A protein surface crowded with lysines poses an awkward chemical problem. Its charges invite carboxylate partners, but salt bridges exposed to water must compete with solvation, and much of the nonpolar surface on offer consists of the flexible stems of the lysines themselves. The site considered here, on the MSP domain of vesicle-associated protein 2-1 from Arabidopsis thaliana, is of this kind, and it was paired with a series of mutants of an 89-residue helical minibinder. Binding was never measured, and every structure and outcome described came from computational prediction.

The target sequence was: LISIQPDELKFLFELEKQSYCDLKVANKTENYVAFKVKTTSPKKYFVRPNTGVIQPWDSCIIRVTLQAQREYPPDMQCKDKFLLQSTIVPPHTDVDELPQDTFTKDSGKTLTECKLKVSYI

The starting binder sequence was: SFLFNFAMGMFRLEARERGNPEAYEGVIERVRNRLRENLPKFRELTDVIEIIMDLIEEIKNEISPEQLDFMEEVVFELGDTAAQIEANQ

Computed backbone of the complex, before any changes:
């Protein structure tokens, strides 16, 4: 349905400094595709945009910002994960018109999910 | 212990939605026990999420890929809920 580059989030980690990764999400279909980003650590990251609609054959850049951290994680290991959900929506749907159940599994629509790991460099 | 009951409810709801709740009873019991051990630490939903993520790291090599996916899906939903609470404050 969509392609995501890169397939892993690598953040340059420096104490008390922000870092970011840009994800390119490309719609590989003739349909309008809505997406939503979820994370296991919502206080640590700012995701912009976290919800959107991509026109047929177009792409979107999602910036994931790691907020400043005061401590190094143990062994520089990160267990945080991200989920990108996507689904086909009607032509010309605006993101602010998406129904509340757009990204639920029981909507009868195909919901595509891609998990992304996080690592620090 | 509202946070405890909320998190356990989310696990049970996801198990029902997958149509085979018996497949997940073992990992649900592990979550319940771990959360009960850490009740004094709960101030907000993100504390609960951290405890569950630690459990996942401990047991991910002992459980099936489907059980791992189940646990991760619930954590993503808890994370999304925590994000919504933050946005409303």
């Amino acid at each position: 349905l969509i392609s995501i580059q890169p397939d892993e989030l690598k953040f340059l980690f420096e104490l008390e400094k922000q870092s970011y990764c840009d994800l390119k999400v490309a719609n590989k279909t003739e349909n309008y595709v809505a997406f939503k980003v979820k994370t296991t650590s919502p206080k640590k990251y700012f995701v912009r945009p976290n919800t959107g609609v991509i026109q047929p054959w177009d792409s979107c850049i999602i910036r994931v910002t790691l907020q400043a951290q005061r401590e190094y994680p143990p062994d520089m290991q990160c267990k945080d994960k991200f989920l990108l959900q996507s689904t086909i929506v009607p032509p010309h749907t605006d993101v602010d018109e998406l129904p509340q159940d757009t990204f639920t599994k029981d909507s009868g629509k195909t919901l595509t999910e891609c998990k992304l790991k996080v690592s620090y460099i | 212990s509202f946070l405890f009951n909320f998190a356990m409810g989310m696990f049970r709801l996801e198990a029902r939605e997958r149509g085979n709740p018996e497949a997940y009873e073992g990992v649900i019991e592990r979550v319940r026990n771990r959360l009960r051990e850490n009740l004094p630490k709960f101030r907000e939903l993100t504390d609960v999420i951290e405890i569950i993520m630690d459990l996942i790291e401990e047991i991910k090599n002992e459980i099936s890929p489907e059980q791992l996916d189940f646990m991760e899906e619930v954590v993503f939903e808890l994370g999304d809920t925590a994000a919504q609470i933050e946005a409303n404050q």

In the starting complex, helix 4 of the binder lay against the target's strands. Its Phe76 sat among target residues Lys38, Thr39, Thr40, Lys81, Phe82, Leu83 and Lys115, flanked by acidic side chains paired with lysines. Helix 3 met the target's Thr40, Lys43 and Lys79, while helix 1 approached the target loop carrying Lys105 and Asp106. Each mutant was made from the best design so far and compared with it.

The replacement E17R, in helix 1, was predicted to strengthen binding slightly. Glu17 had been close to the like charge of the target's Asp106, whereas Arg17 rested against both Asp106 and Lys105. Relief of the acidic repulsion may have been partly offset, since the arginine brought its own charge near Lys105 and the binder's Glu14 lost its salt bridge to that lysine. E17R was carried forward.

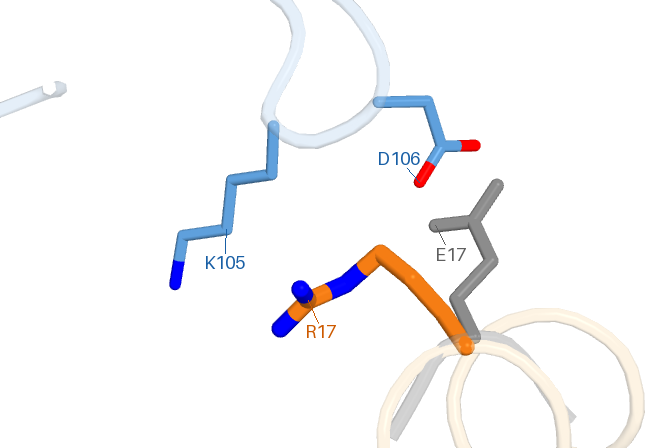
E17R is shown with the old side chain in gray, the new one in orange, and target residues Lys105 and Asp106 in blue. Here and below, any dashes link polar atoms that lie close in one sampled model; the text follows the consensus of the predictions, so the two can differ.

R16K, at the adjacent position, left the modelled interaction essentially unchanged. Neither arginine nor lysine made lasting contact with the target, and the positive charge was conserved. Arg16 was retained.

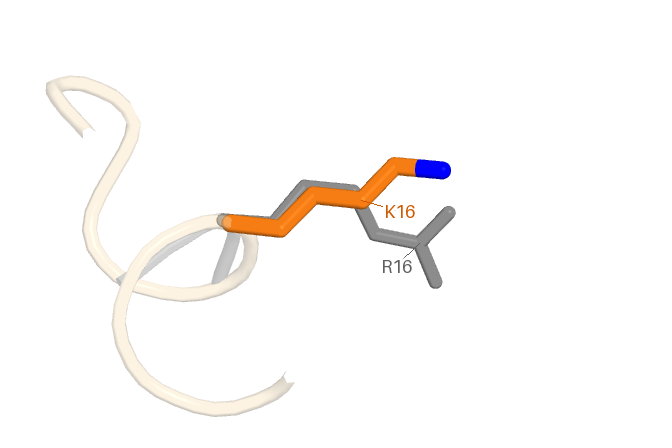
The R16K replacement, with no target residue near enough to be drawn.

With V75A, in helix 4, the modelled interaction became stronger. Val75 had rested on the target's Thr40, which the alanine only grazed, but helix 3 gained contacts, with Ile49 reaching Thr40 and Met53 reaching the target's Lys81. The branched valine may have acted as a spacer that kept neighbouring side chains from settling onto the target. V75A joined E17R in the best design so far.

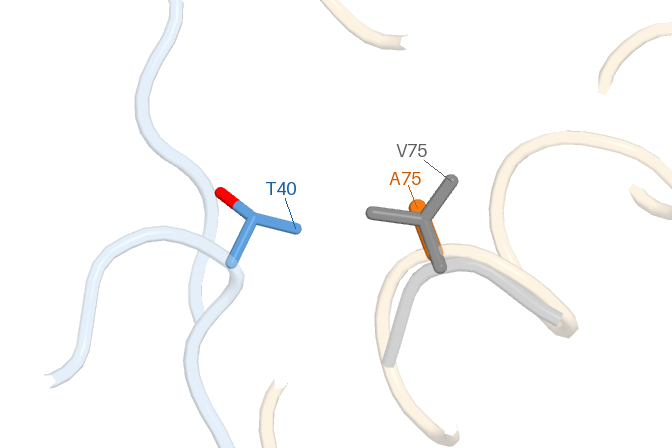
V75A beside Thr40 of the target.

The E73H mutant, also altered in helix 4, was about as likely to bind, by the model, as its parent. Glu73 had formed a salt bridge with the target's Lys105 while lying near the target's acidic Glu113. Histidine gave up both the attraction and the repulsion, which may have cancelled, and the binder's Arg17 now hydrogen-bonded to the Lys105 backbone. The replacement was not kept.

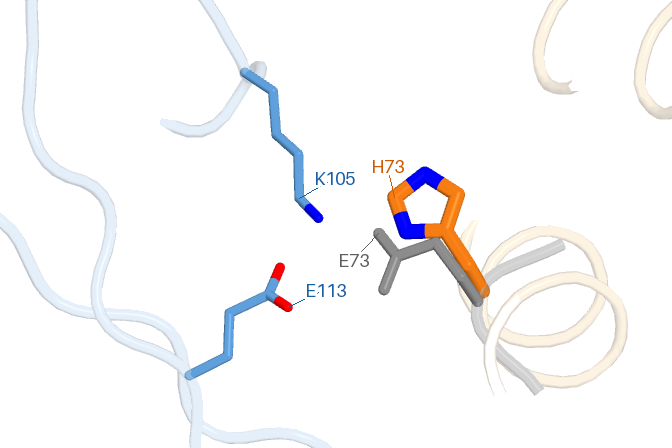
E73H with target residues Lys105 and Glu113.

F76L, in the middle of helix 4, had no appreciable effect on predicted binding. Leucine preserved the contacts of the phenylalanine except that with the target's Lys115. Elsewhere, the binder's Thr46 gained a hydrogen bond to target Lys43, and its Ala83 met target Pro42. An aromatic ring thus appeared dispensable when another hydrophobic group took its place, although Phe76 stayed in the design.

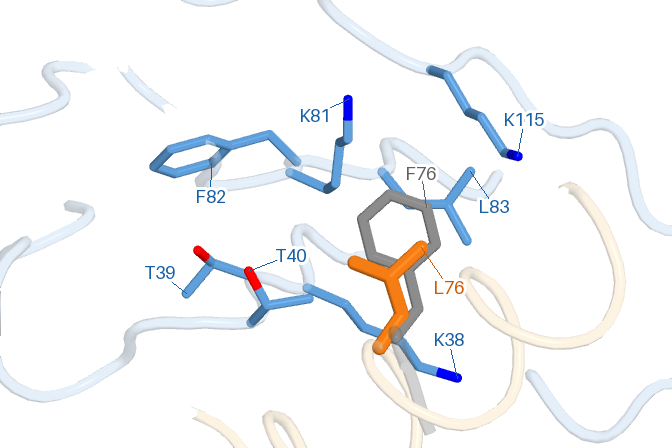
F76L among target residues Lys38, Thr39, Thr40, Lys81, Phe82, Leu83 and Lys115.

D54E, in helix 3, was predicted neither to improve nor to impair binding. Asp54 had formed a salt bridge with Lys79 in a target loop, and the longer glutamate simply lay against that lysine. The exact placement of this carboxylate seemed to matter little, and aspartate was retained.

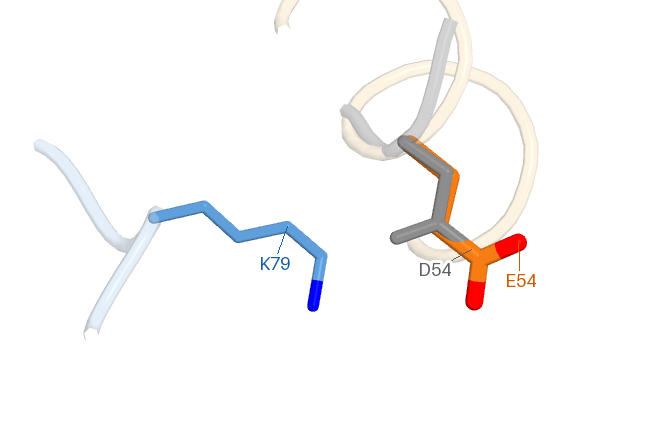
D54E next to the target's Lys79.

After E73L, the modelled interaction was about as strong as before. Leucine exchanged the salt bridge with target Lys105 for a packing contact and removed the charge near target Glu113, while the binder's Phe76 lost touch with target Lys38. As with histidine, gains and losses may have balanced, and the mutant was set aside.

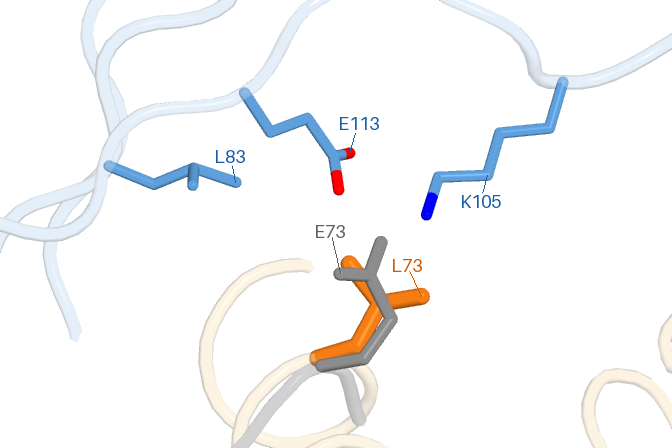
E73L with Leu83, Lys105 and Glu113 of the target.

E86M, near the end of helix 4, was predicted to improve binding slightly. The glutamate had only brushed the target's Lys43, whereas methionine lay against both Pro42 and Lys43. A proline ring and the methylene groups of a lysine offer a small nonpolar patch, which plausibly suited methionine better than a carboxylate. The best design so far became E17R/V75A/E86M.

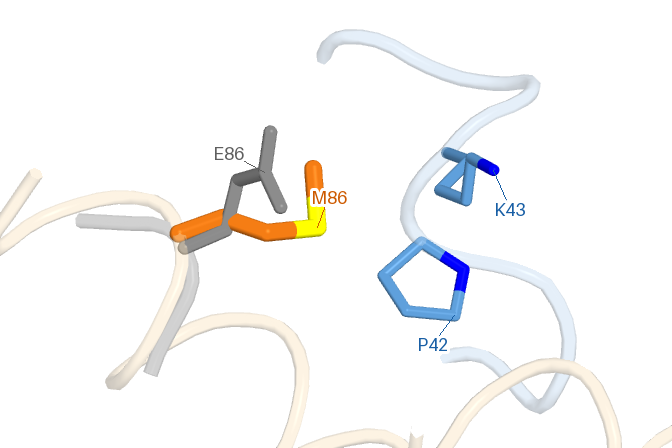
E86M beside target residues Pro42 and Lys43.

The helix 1 replacement A7V made the binder no more or less likely to bind, by the model. Neither residue engaged the target consistently. At a distance, the binder's Asp54 gained packing against target Lys79 and its Glu44 lost packing against target Lys43, with no evident net effect. Ala7 remained.

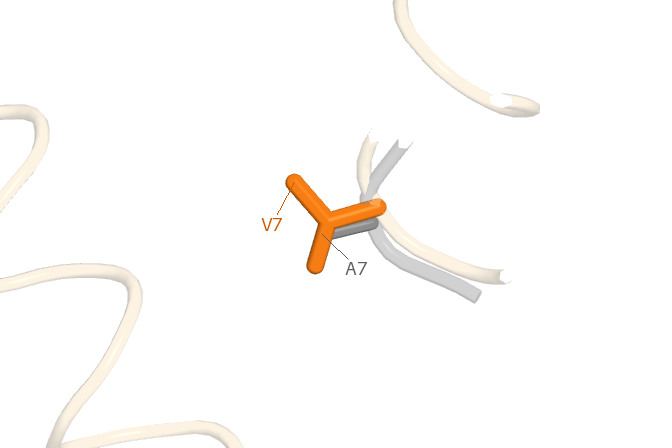
The A7V replacement, which has no target residue close enough to show.

D54G left predicted binding much as it was. Glycine abolished this position's salt bridge and scarcely reached the target's Lys79, but the binder's Glu50, one helical turn away, paired with the lysine as it had in the starting complex. That alternative partner may have covered the loss. The glycine was not adopted.

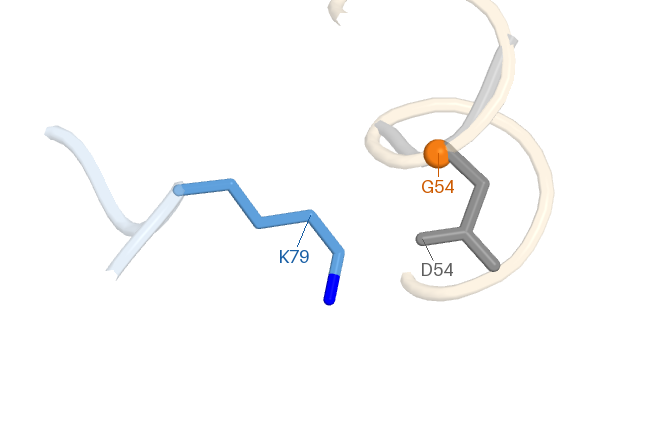
D54G with Lys79 of the target.

With M86L, the modelled interaction held steady. Leucine covered the target's Pro42 and Lys43 just as methionine had, which suggested that this patch responded to nonpolar bulk and had no particular need for sulfur. Met86 was kept.

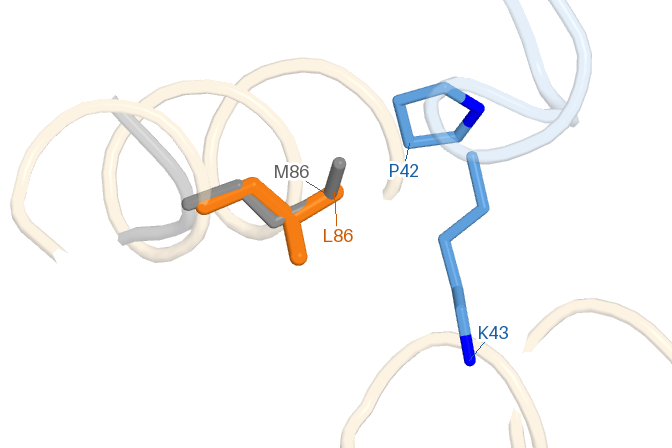
M86L alongside the target's Pro42 and Lys43.

E73D was predicted neither to strengthen nor to weaken binding. The shorter acid kept the salt bridge with target Lys105 and added one with target Lys115, while remaining near Glu113. The extra ion pair brought no evident benefit, so position 73 may simply have contributed little on balance, whatever its charge. Glu73 stayed in place.

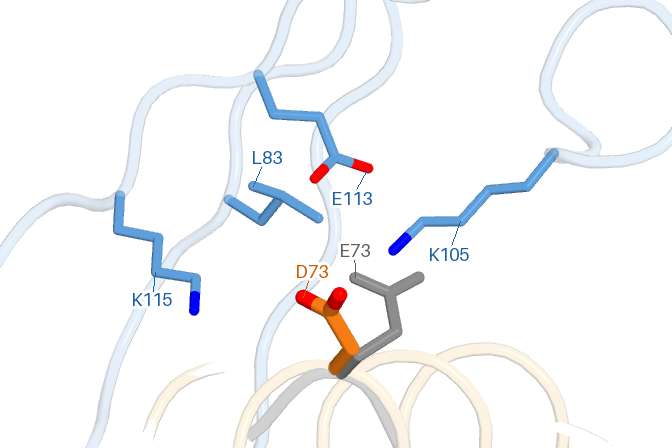
E73D with target residues Leu83, Lys105, Glu113 and Lys115.

The F76H mutant was far less likely to bind, by the model. Phenylalanine had spanned the target segments from Lys38 to Thr40 and from Lys81 to Leu83, but with histidine the binder could not be placed reliably, so no new contacts could be read. Since leucine had been tolerated, the likely cause was polarity: an imidazole is costly to strip of water and is a poor match for a site lined partly by lysine stems. The replacement was rejected.

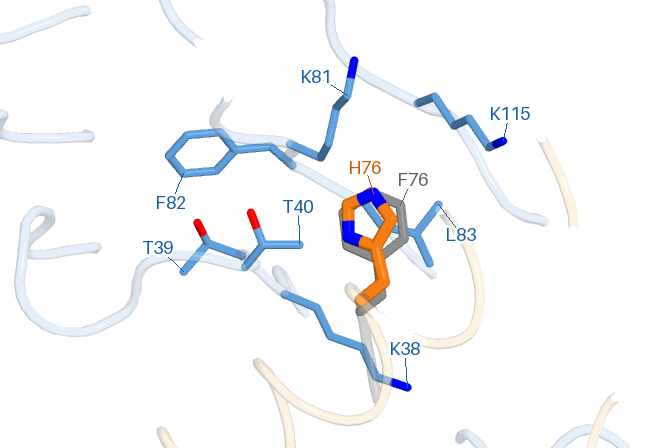
F76H with the target's Lys38, Thr39, Thr40, Lys81, Phe82, Leu83 and Lys115.

A75S produced no real change in predicted binding. Serine, like alanine, made only glancing contact with the target's Thr40. This agreed with the idea that small size, more than hydrophobicity, had distinguished alanine from valine. Ala75 was retained.

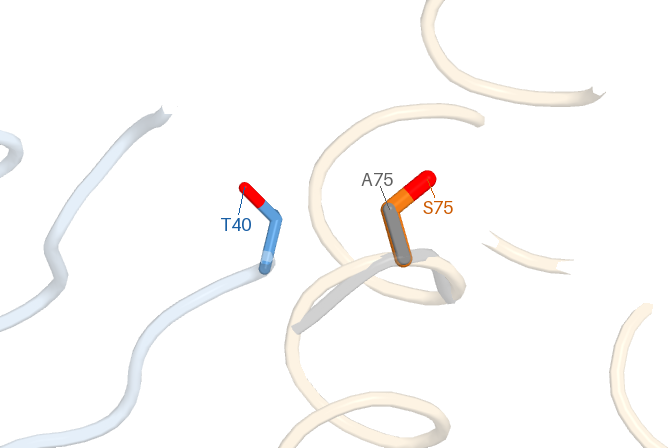
A75S near target residue Thr40.

For D54Q, the modelled interaction was neither stronger nor weaker. The neutral amide lost the salt bridge and hardly met the target's Lys79, which again paired with the binder's Glu50. Other shifts, including a hydrogen bond from binder Arg17 to the backbone of target Lys105 and a lost salt bridge between binder Glu72 and target Lys81, made no net difference. The mutant was not carried forward.

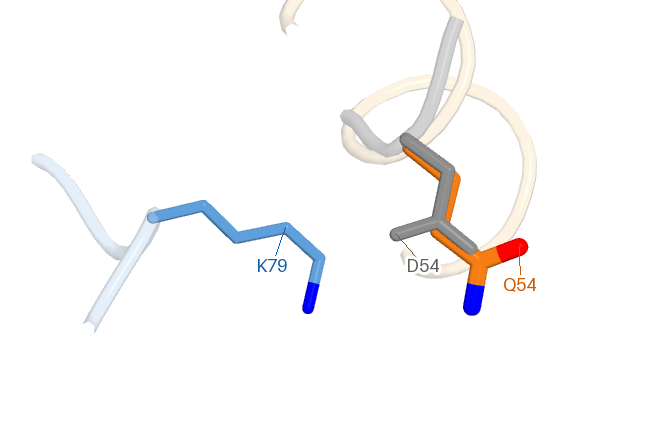
D54Q beside the target's Lys79.

M53N, in helix 3, left the design about equally likely to bind, by the model. Met53 had lain against the target's Thr40 and Lys81, whereas asparagine hydrogen-bonded to the Thr40 backbone and leaned on Lys79. The binder's Glu50 and Glu57 gained salt bridges with target Lys79 and Lys81 respectively, while some packing on target Pro42 and Lys43 was lost. Polar contacts apparently stood in for nonpolar ones without surpassing them, and Met53 remained.

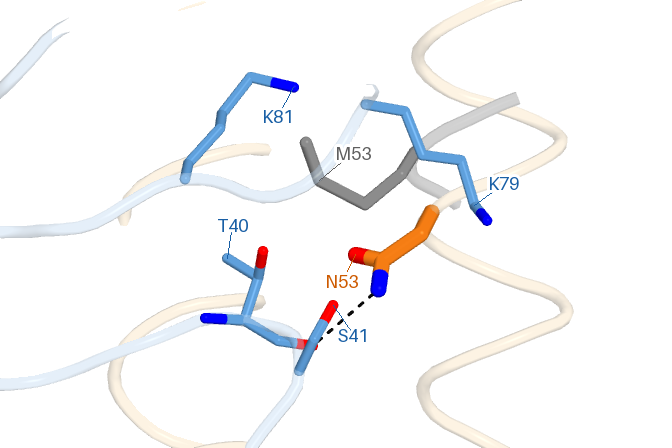
M53N among target residues Thr40, Ser41, Lys79 and Lys81.

D54Y had little effect on predicted binding. Tyrosine lay along the target's Lys79 in place of the salt bridge, and the binder's Glu50 once more supplied a countercharge. Position 54 had therefore accepted side chains of very different size and polarity, which implied a peripheral role. Asp54 was kept.

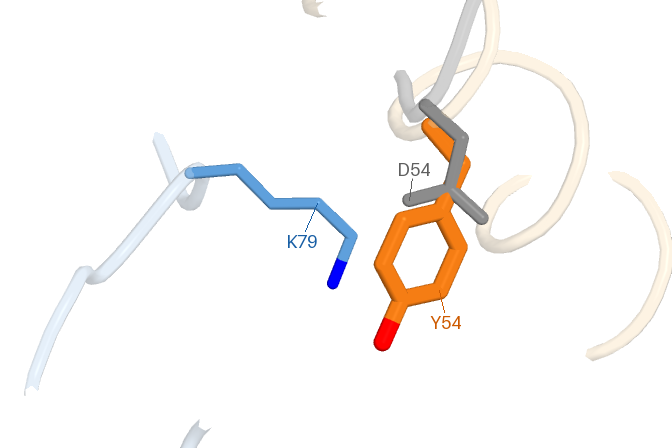
D54Y with target residue Lys79.

The best design overall was E17R/V75A/E86M. It was predicted to bind far more strongly than the starting binder, and its interface was modelled with confidence.

Its sequence was: SFLFNFAMGMFRLEARRRGNPEAYEGVIERVRNRLRENLPKFRELTDVIEIIMDLIEEIKNEISPEQLDFMEEVAFELGDTAAQIMANQ

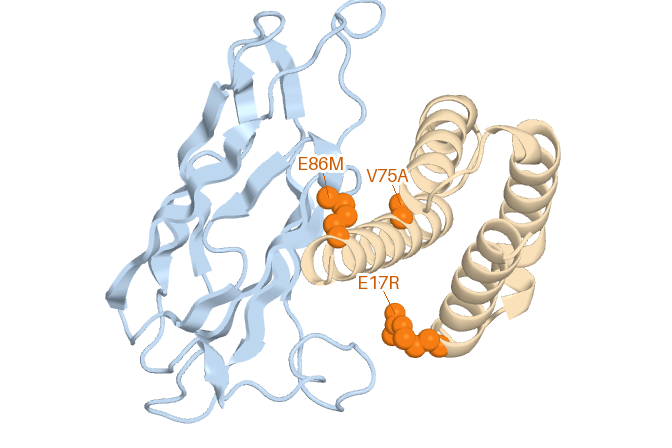
The whole final complex, with the target in pale blue, the binder in pale orange, and the side chains that differ from the start as orange spheres.

Taken together, the predictions favoured a hydrophobic anchor at binder position 76, either phenylalanine or leucine, seated between the target segments bearing Thr39 and Leu83. They favoured a small neighbour at position 75, alanine or serine, opposite the target's Thr40. Smaller predicted benefits came from a nonpolar side chain at position 86, methionine or leucine, over target Pro42 and Lys43, and from arginine in place of glutamate at position 17, near target Asp106.

Around the anchor, the binder's Glu44, Asp69, Glu72, Glu77 and Asp80 paired with target lysines, although none was replaced and their individual worth remained unknown. The salt bridges from positions 54 and 73 could each be given up without predicted cost, and position 53 accepted either nonpolar packing or a hydrogen bond to the target backbone. What the predictions disfavoured was, above all, a polar histidine at the anchor, followed by the bulk of valine beside it and, more mildly, glutamate at positions 17 and 86.